# Exploring a nanobody interface on a bacterial SET domain

The surface this nanobody covers is a stretch of loops and short strands, where exposed backbone lies beside aromatic and aliphatic side chains. It belongs to a bacterial SET domain-containing protein-lysine N-methyltransferase. Every structure and binding effect described here is computed, and nothing has been measured.

Target sequence: MNGSAQKKLRSSVYVGECALGQGLFAGRDFGAGEEILQLTGPLISLAETISMGEQEANPLQIGIGKYIDMEEPGVFLNHSCEPNAGIVKSRTLIALSSIEAGEEIRYDYSTTMDENRWTMVCLCGAKGCRGLVQDFRLLPFELQSSYLRRGVVQEFIANKLKGAHPEA

Starting nanobody: QVQLQESGGGLVQPGGSLRLSCAASGSTIRNYPLGWYRQPPGKQREWVATIIYAGTAKYADSVKGRFAISRDNAKNTVYLQMNDLKPEDTAVYYCNAQRHMSDSWGQGTQVTVSS

Predicted structure:
Amino acid sequence: MNGSAQKKLRSSVYVGECALGQGLFAGRDFGAGEEILQLTGPLISLAETISMGEQEANPLQIGIGKYIDMEEPGVFLNHSCEPNAGIVKSRTLIALSSIEAGEEIRYDYSTTMDENRWTMVCLCGAKGCRGLVQDFRLLPFELQSSYLRRGVVQEFIANKLKGAHPEA
Amino acid sequence: QVQLQESGGGLVQPGGSLRLSCAASGSTIRNYPLGWYRQPPGKQREWVATIIYAGTAKYADSVKGRFAISRDNAKNTVYLQMNDLKPEDTAVYYCNAQRHMSDSWGQGTQVTVSS
Repeated sequence: MNGSAQKKLRSSVYVGECALGQGLFAGRDFGAGEEILQLTGPLISLAETISMGEQEANPLQIGIGKYIDMEEPGVFLNHSCEPNAGIVKSRTLIALSSIEAGEEIRYDYSTTMDENRWTMVCLCGAKGCRGLVQDFRLLPFELQSSYLRRGVVQEFIANKLKGAHPEA
Repeated sequence: QVQLQESGGGLVQPGGSLRLSCAASGSTIRNYPLGWYRQPPGKQREWVATIIYAGTAKYADSVKGRFAISRDNAKNTVYLQMNDLKPEDTAVYYCNAQRHMSDSWGQGTQVTVSS
């Protein structure tokens, strides 16, 4: 009954080097819509997510004023403007398209961002890179609609925008 | 905890050059995207340049062609070479490390471009 932790890590996801530094990689093939990982970490407030150079929080917004301080391995998920993964049900990472073993798993951070808290200069390398990672409501309208139709926008954000996107 | 310490600021004449350094230290830090921001007198902090682990860099339009960012991954240090300095470059320059949806900041180093 000795399942090795290394075998489980290799059959799901693993942390590895990439151009950005470190990233999260598929340890096996995933089909579109398949669950990859549950994202975990303690609940923290907006105030706790704000670092004045002294805290090492790695926040994921899951509600209004509600965040988790992401734990490994999810904390190594990098952003892409052309993601192969997305987040459903607050903290469930799913594949958006087929992901082969060894491929880096990335999601679009904007699908989880609200409250005008943070932006990031983007070097994801995607052909359609937006150059800047911003709150979801600042994305081009058609991109917002596409993400909303796919169900990979945090629910507290989607609820604010459902009247503006009647077909989503 | 991540600590970032800038050095190399100072007073320089227009057209001059300075090289800023930022040393990163901490028990958990090695391979973050690193960058520079600046805060001009009376203005908000603004982005200057970012470099990723593999060495690809991106610059604000106002500094392209004059500033060059580089990193020494073995020393956990990032550099900003600033050439052809203008009075508008006067600011406190801050080193930054980009973590998952959070940032770590240094204390800042003053750059003053004045005749």

Residues are numbered sequentially along each chain, without an antibody numbering scheme. The binder's CDR2 lies against target A19, L20 and L123, while CDR3 reaches target P59, Y109 and W118. Each round is compared with the reference, the best design so far. Substitutions are always in the binder.

## Round 1

Q: What happens in CDR3 with H to R at position 100 and D to E at position 103?

A: Predicted affinity falls sharply. Binder H100 normally lies against target N58, M70 and Y109 and hydrogen-bonds to Y107 and the P59 backbone, while binder D103 bonds to target W118. With both side chains lengthened, no reliable pose emerges, and either could be responsible.

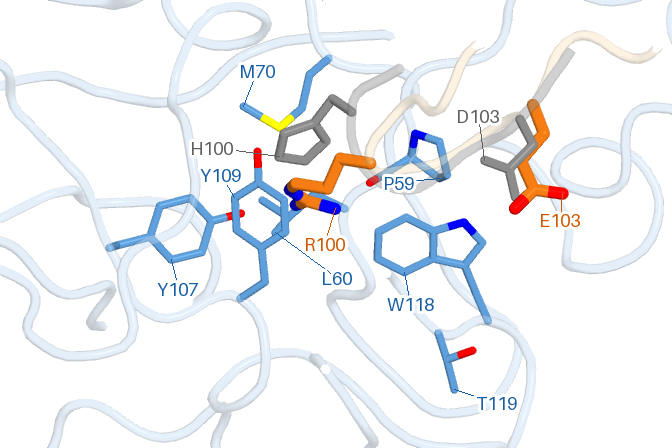
H to R at position 100 and D to E at position 103, overlaid on the earlier pose near target Y109 and W118, with old side chains gray, new ones orange and target residues blue. Throughout, dashed lines are the polar contacts of just the one model drawn; the text goes by what most predictions agree on, which may be fewer bonds.

## Round 2

Q: How does S to Q at position 102 fare?

A: It is predicted to diminish binding. This CDR3 residue stays against target P59, but trades a hydrogen bond to the A57 backbone for one to the T49 backbone and touches G53. CDR2 loses bonds to target A19 and G131, suggesting that the longer side chain nudges the whole binder.

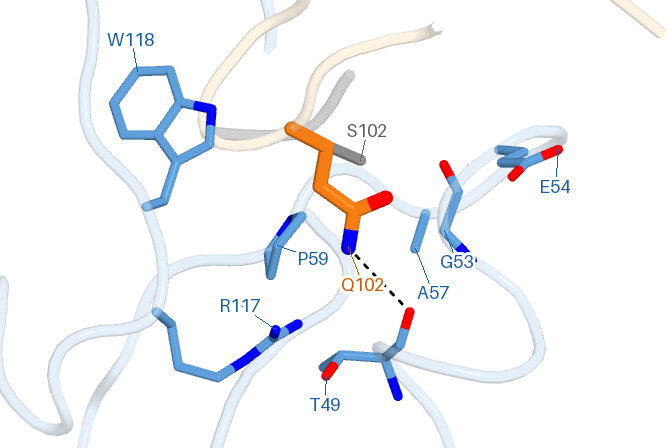
S to Q at position 102, with target T49, A57 and P59.

## Round 3

Q: What about N to H at position 31 with R to N at position 99?

A: The modelled interface deteriorates badly, leaving the binder's placement uncertain. In CDR1, N31 touches target G21; in CDR3, R99 hydrogen-bonds to the target backbone from Q55 to A57. Asparagine may be too short to replace arginine there, though neither substitution is tested alone.

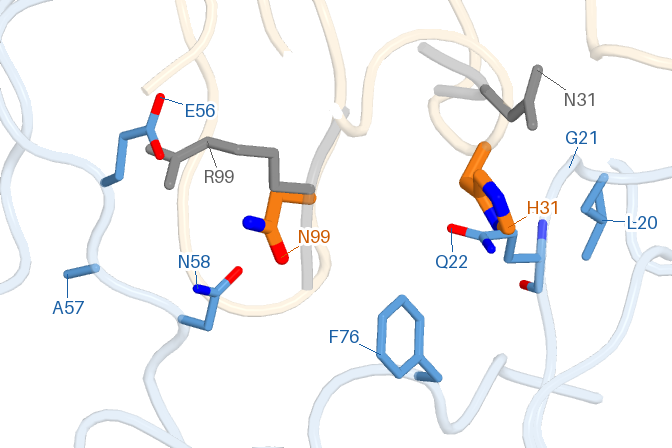
N to H at position 31 and R to N at position 99, overlaid on the earlier pose near target G21 and E56.

## Round 4

Q: How does CDR2 take T to W at position 50 and I to L at position 52?

A: Predicted affinity is far lower, with no dependable pose. Both original residues rest on target L123, and I52 also meets A19 and L20. Tryptophan's bulk or leucine's different branching could upset this hydrophobic fit.

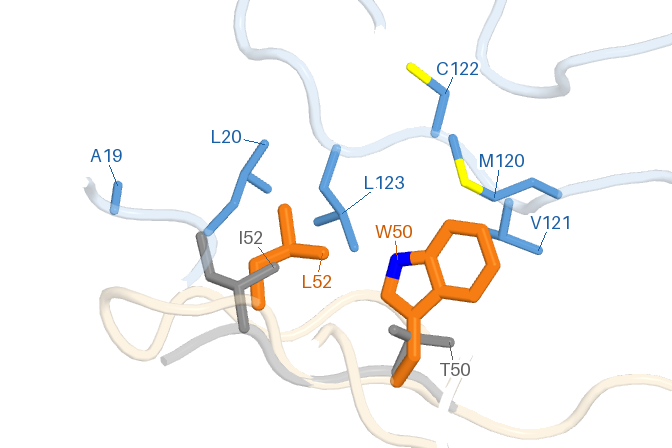
T to W at position 50 and I to L at position 52, overlaid on the earlier pose near target A19 and L123.

## Round 5

Q: What does D to E at position 103 do alone?

A: It is predicted to be strongly deleterious, and the binder has no convincing placement. The charge is unchanged, so the hydrogen bond to target W118 may require aspartate's shorter reach. This substitution alone could account for round 1.

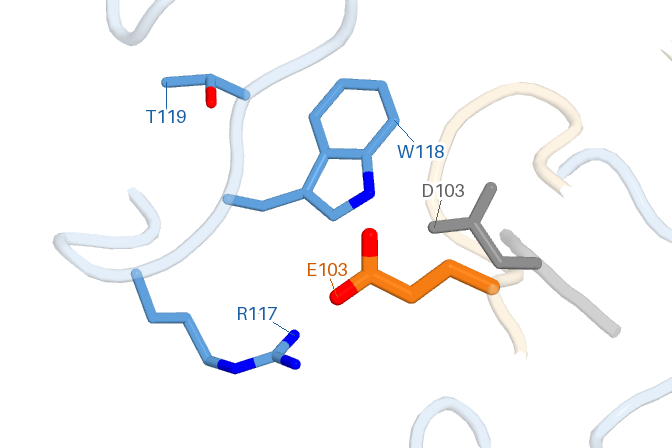
D to E at position 103, with target R117, W118 and T119.

## Round 6

Q: What follows from I to L at position 52 with K to N at position 58?

A: Predicted affinity drops steeply, and the pose becomes unreliable. Binder K58, in CDR2, lies along target L123 and bonds to the G131 backbone, a span asparagine probably cannot cover. Leucine at 52 also features in round 4, but is never isolated.

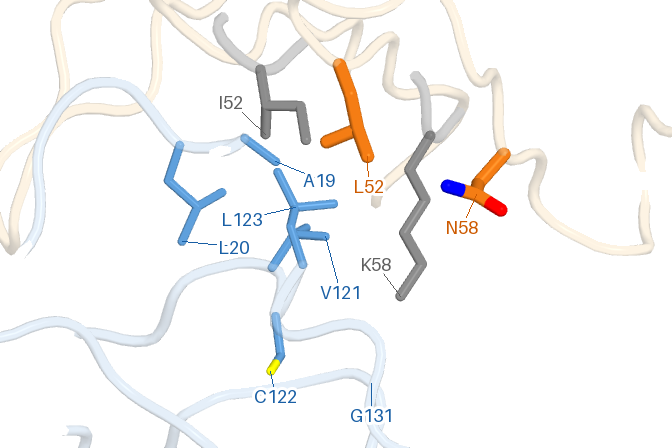
I to L at position 52 and K to N at position 58, with target A19, L123 and G131.

## Round 7

Q: And H to F at position 100?

A: This is predicted to diminish binding greatly, with no trustworthy pose. Phenylalanine keeps a ring but lacks the nitrogens that bond to target Y107 and the P59 backbone. The site seems to need polar groups as well as packing.

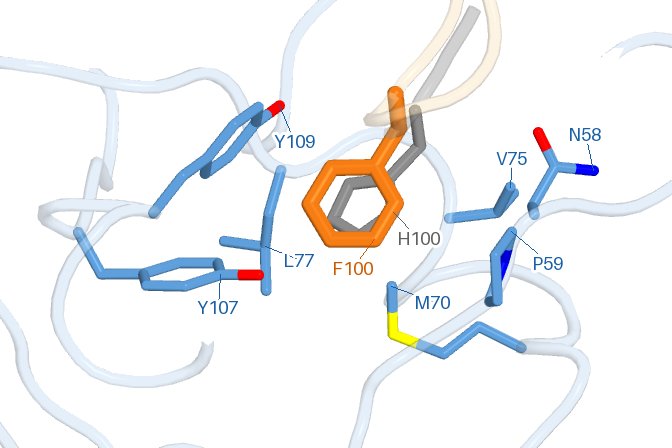
H to F at position 100, with target P59, Y107 and Y109.

## Round 8

Q: What comes of K to R at position 58 and M to G at position 101?

A: Predicted affinity is much lower, and no clear pose forms. Binder M101, in CDR3, nestles among target P59, Y109, M113 and W118. Glycine would empty that hydrophobic space and loosen the loop, although the bulkier arginine beside target L123 may contribute.

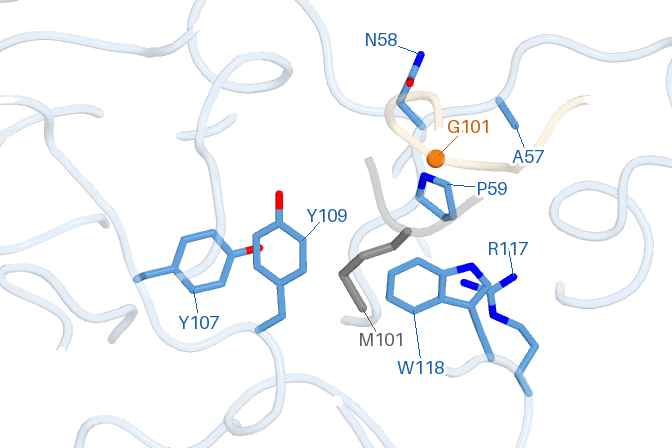
M to G at position 101, overlaid on the earlier pose near target P59, Y109 and W118.

## Round 9

Q: What about H to R at position 100 with M to L at position 101?

A: Predicted affinity rises, and this becomes the reference. The pose shifts: binder R100 hydrogen-bonds to target N58 and lies against P59, Y109 and W118. Binder L101 keeps methionine's contacts with target P59 and W118 and adds T49, Y67 and E115.

In CDR1, R30 gains a salt bridge to target E17 and S27 bonds to the E54 backbone, while binder K58 loses its bond to target G131. Arginine's polar tip and leucine's hydrophobic bulk plausibly suit their sites, but the credit belongs to the pair.

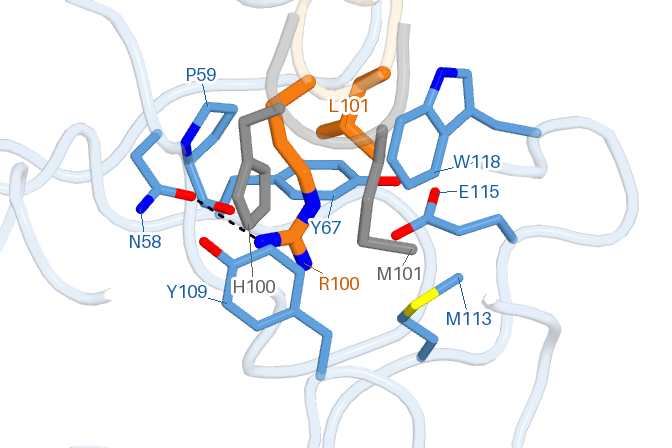
H to R at position 100 and M to L at position 101, with the old binder overlaid on the new pose near target N58, Y67 and W118.

## Round 10

Q: How do S to G at position 27 and D to L at position 103 fare?

A: Together they are predicted to be highly deleterious, leaving the pose unresolved. Glycine lacks serine's hydroxyl for bonding to target E54, and leucine's side chain cannot hydrogen-bond to target W118. Either loss could matter.

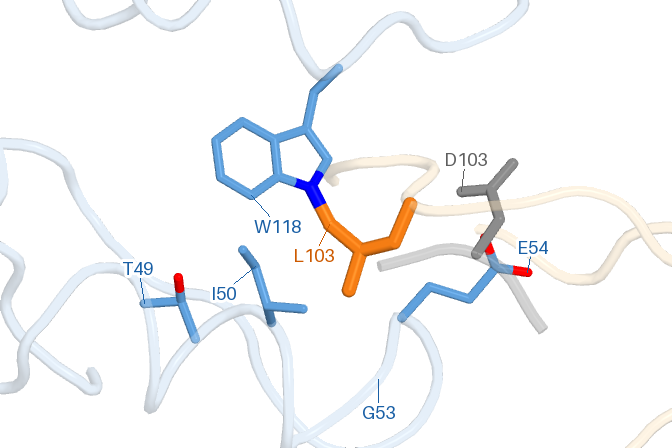
D to L at position 103, with target E54 and W118.

## Round 11

Q: What happens with S to T at position 27 and R to S at position 100?

A: The modelled interface deteriorates greatly, and the binder moves. Its T27 makes no lasting contact, while S100 bonds to the target G53 backbone, giving up arginine's packing against P59, Y109 and W118. Binder D103 swaps its bond to target W118 for a salt bridge to R117. The new contacts apparently cannot compensate.

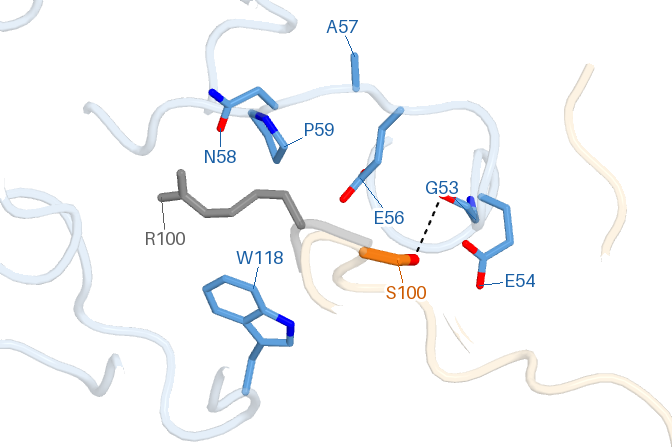
R to S at position 100, with target G53, P59 and W118.

## Round 12

Q: What about N to Y at position 31 with Q to L at position 98?

A: Predicted affinity falls a long way, with no credible pose. In the reference, binder N31 bonds to the target Q22 backbone, and Q98, in CDR3, to the V121 backbone. Both amides are removed, suggesting that at least one is needed.

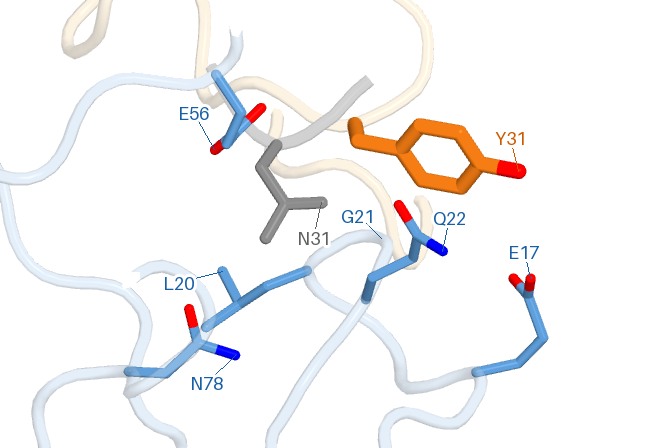
N to Y at position 31, overlaid on the earlier pose near target G21 and Q22.

## Round 13

Q: How does D to E at position 103 behave in the current reference?

A: Predicted affinity is far lower, and the placement is again uncertain. Aspartate's bond to target W118 survives the shift in round 9, and so, it seems, does the need for a short side chain.

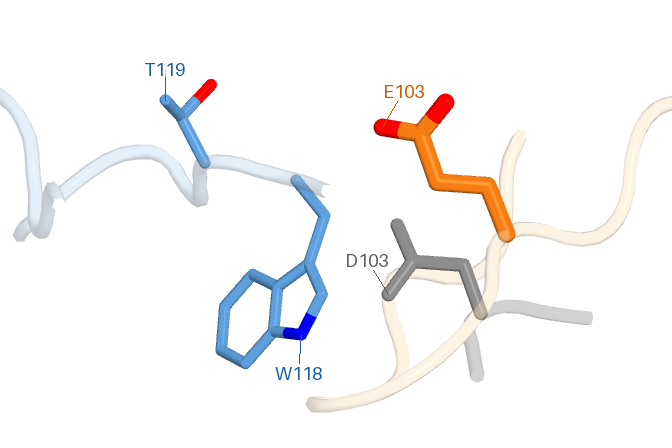
D to E at position 103, with target W118 and T119.

## Round 14

Q: What follows from S to N at position 27 and R to Y at position 100?

A: The pair is predicted to diminish binding severely, and no firm pose appears. A rigid tyrosine may fit poorly between target N58 and Y109, echoing phenylalanine, but asparagine could also disturb the contact with target E54.

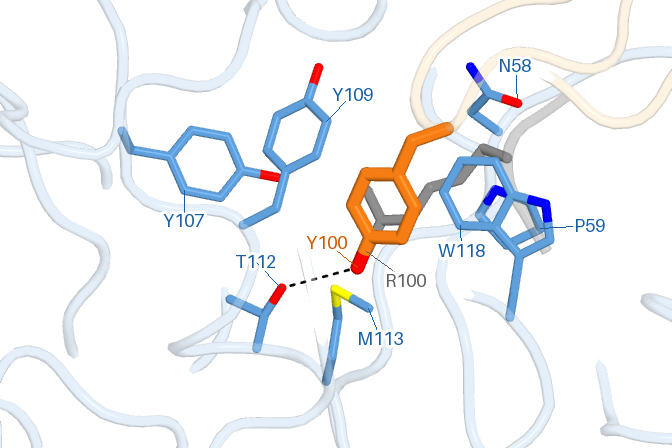
R to Y at position 100, with target N58, Y109 and W118.

## Round 15

Q: What does P to Q at position 33 do?

A: It is predicted to boost binding greatly, and joins R100 and L101 in the new reference. This CDR1 proline has no consistent target contact, whereas glutamine lies against target M120 and hydrogen-bonds to the V121 backbone. Its amide probably reaches a partner that proline leaves unused.

Binder N31 gains a bond to target Q22, Q98 bonds to the target T119 backbone, and T56 meets target L123. Binder S27 lets go of target E54, so that contact appears dispensable.

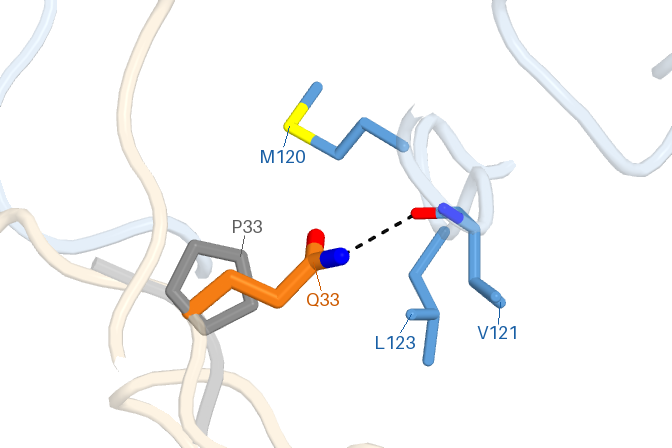
P to Q at position 33, with target M120, V121 and L123.

## Round 16

Q: And A to L at position 57?

A: Predicted affinity plunges, and the pose is no longer dependable. This CDR2 alanine only grazes target L123, so its contacts do not explain the result.

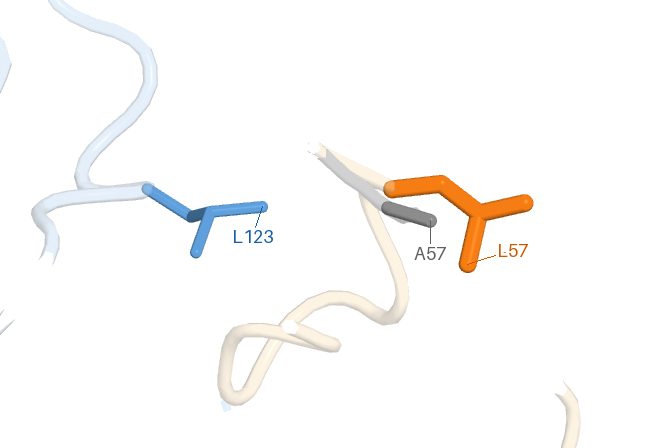
A to L at position 57, overlaid on the earlier pose near target L123.

## Round 17

Q: What comes of Y to I at position 53 and L to I at position 101?

A: The modelled interface deteriorates drastically, with no secure placement. Binder Y53, in CDR2, covers target L20 and G21, while L101 sits among target P59, Y67 and W118. Isoleucine branches close to the backbone and may misfit either site.

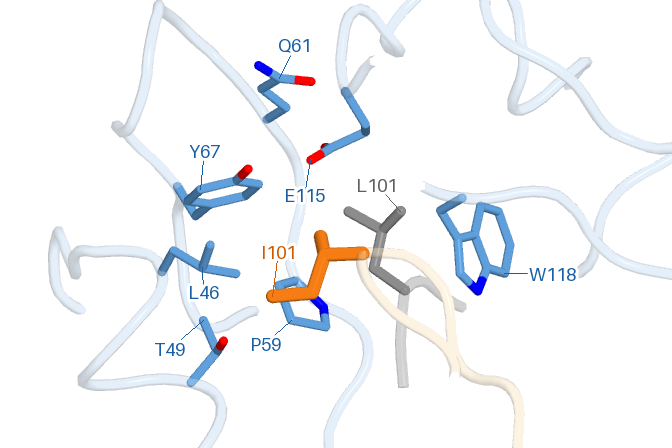
L to I at position 101, with target P59, Y67 and W118.

## Round 18

Q: How does Y to L at position 53 fare?

A: Predicted affinity is much lower. Leucine still touches target G21 but misses L20, and CDR1 loses packing against target E17, Q22 and M120. Tyrosine's broad ring may steady both loops, which would also fit round 17.

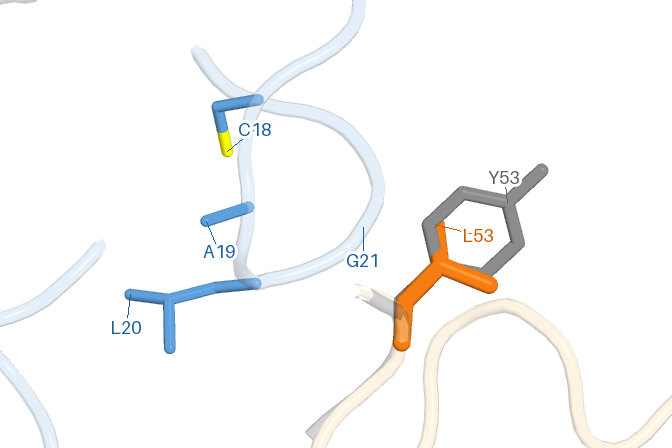
Y to L at position 53, with target L20 and G21.

## What this target wants

The best design comes from round 15 and carries Q33, R100 and L101. Its modelled interface is confident, and its predicted affinity is far higher than at the start.

Final nanobody: QVQLQESGGGLVQPGGSLRLSCAASGSTIRNYQLGWYRQPPGKQREWVATIIYAGTAKYADSVKGRFAISRDNAKNTVYLQMNDLKPEDTAVYYCNAQRRLSDSWGQGTQVTVSS

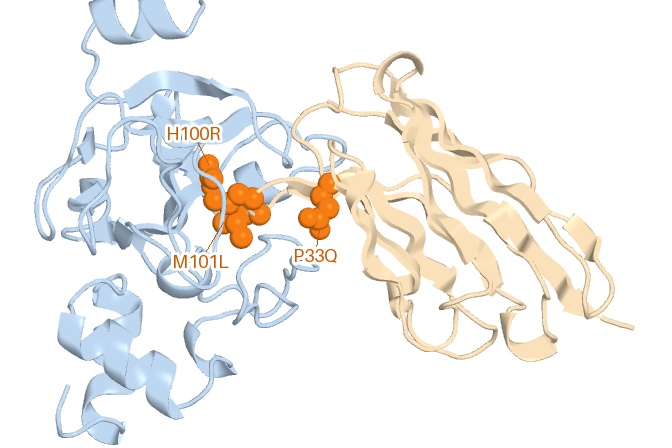
The final complex, with the target pale blue, the binder pale orange and side chains that differ from the start as orange spheres.

In CDR3, the predictions favor a large hydrogen-bonding side chain at 100, where arginine finally bonds to target Y109 and the backbone of P59, V75 and L77. They pair it with leucine at 101, against target Y67 and W118, and keep the small S102 and the short, acidic D103.

Elsewhere they favor glutamine at 33, reaching the target V121 backbone, and tyrosine at 53, over target L20 and G21. Binder N31, Q98, T50, I52 and K58 also support the interface, though they are only changed in pairs.

They argue against phenylalanine at 100, glutamine at 102, glutamate at 103, and leucine at 53 or 57. Overall, the models favor close hydrophobic packing, flanked by polar side chains of suitable length to meet the target's exposed backbone.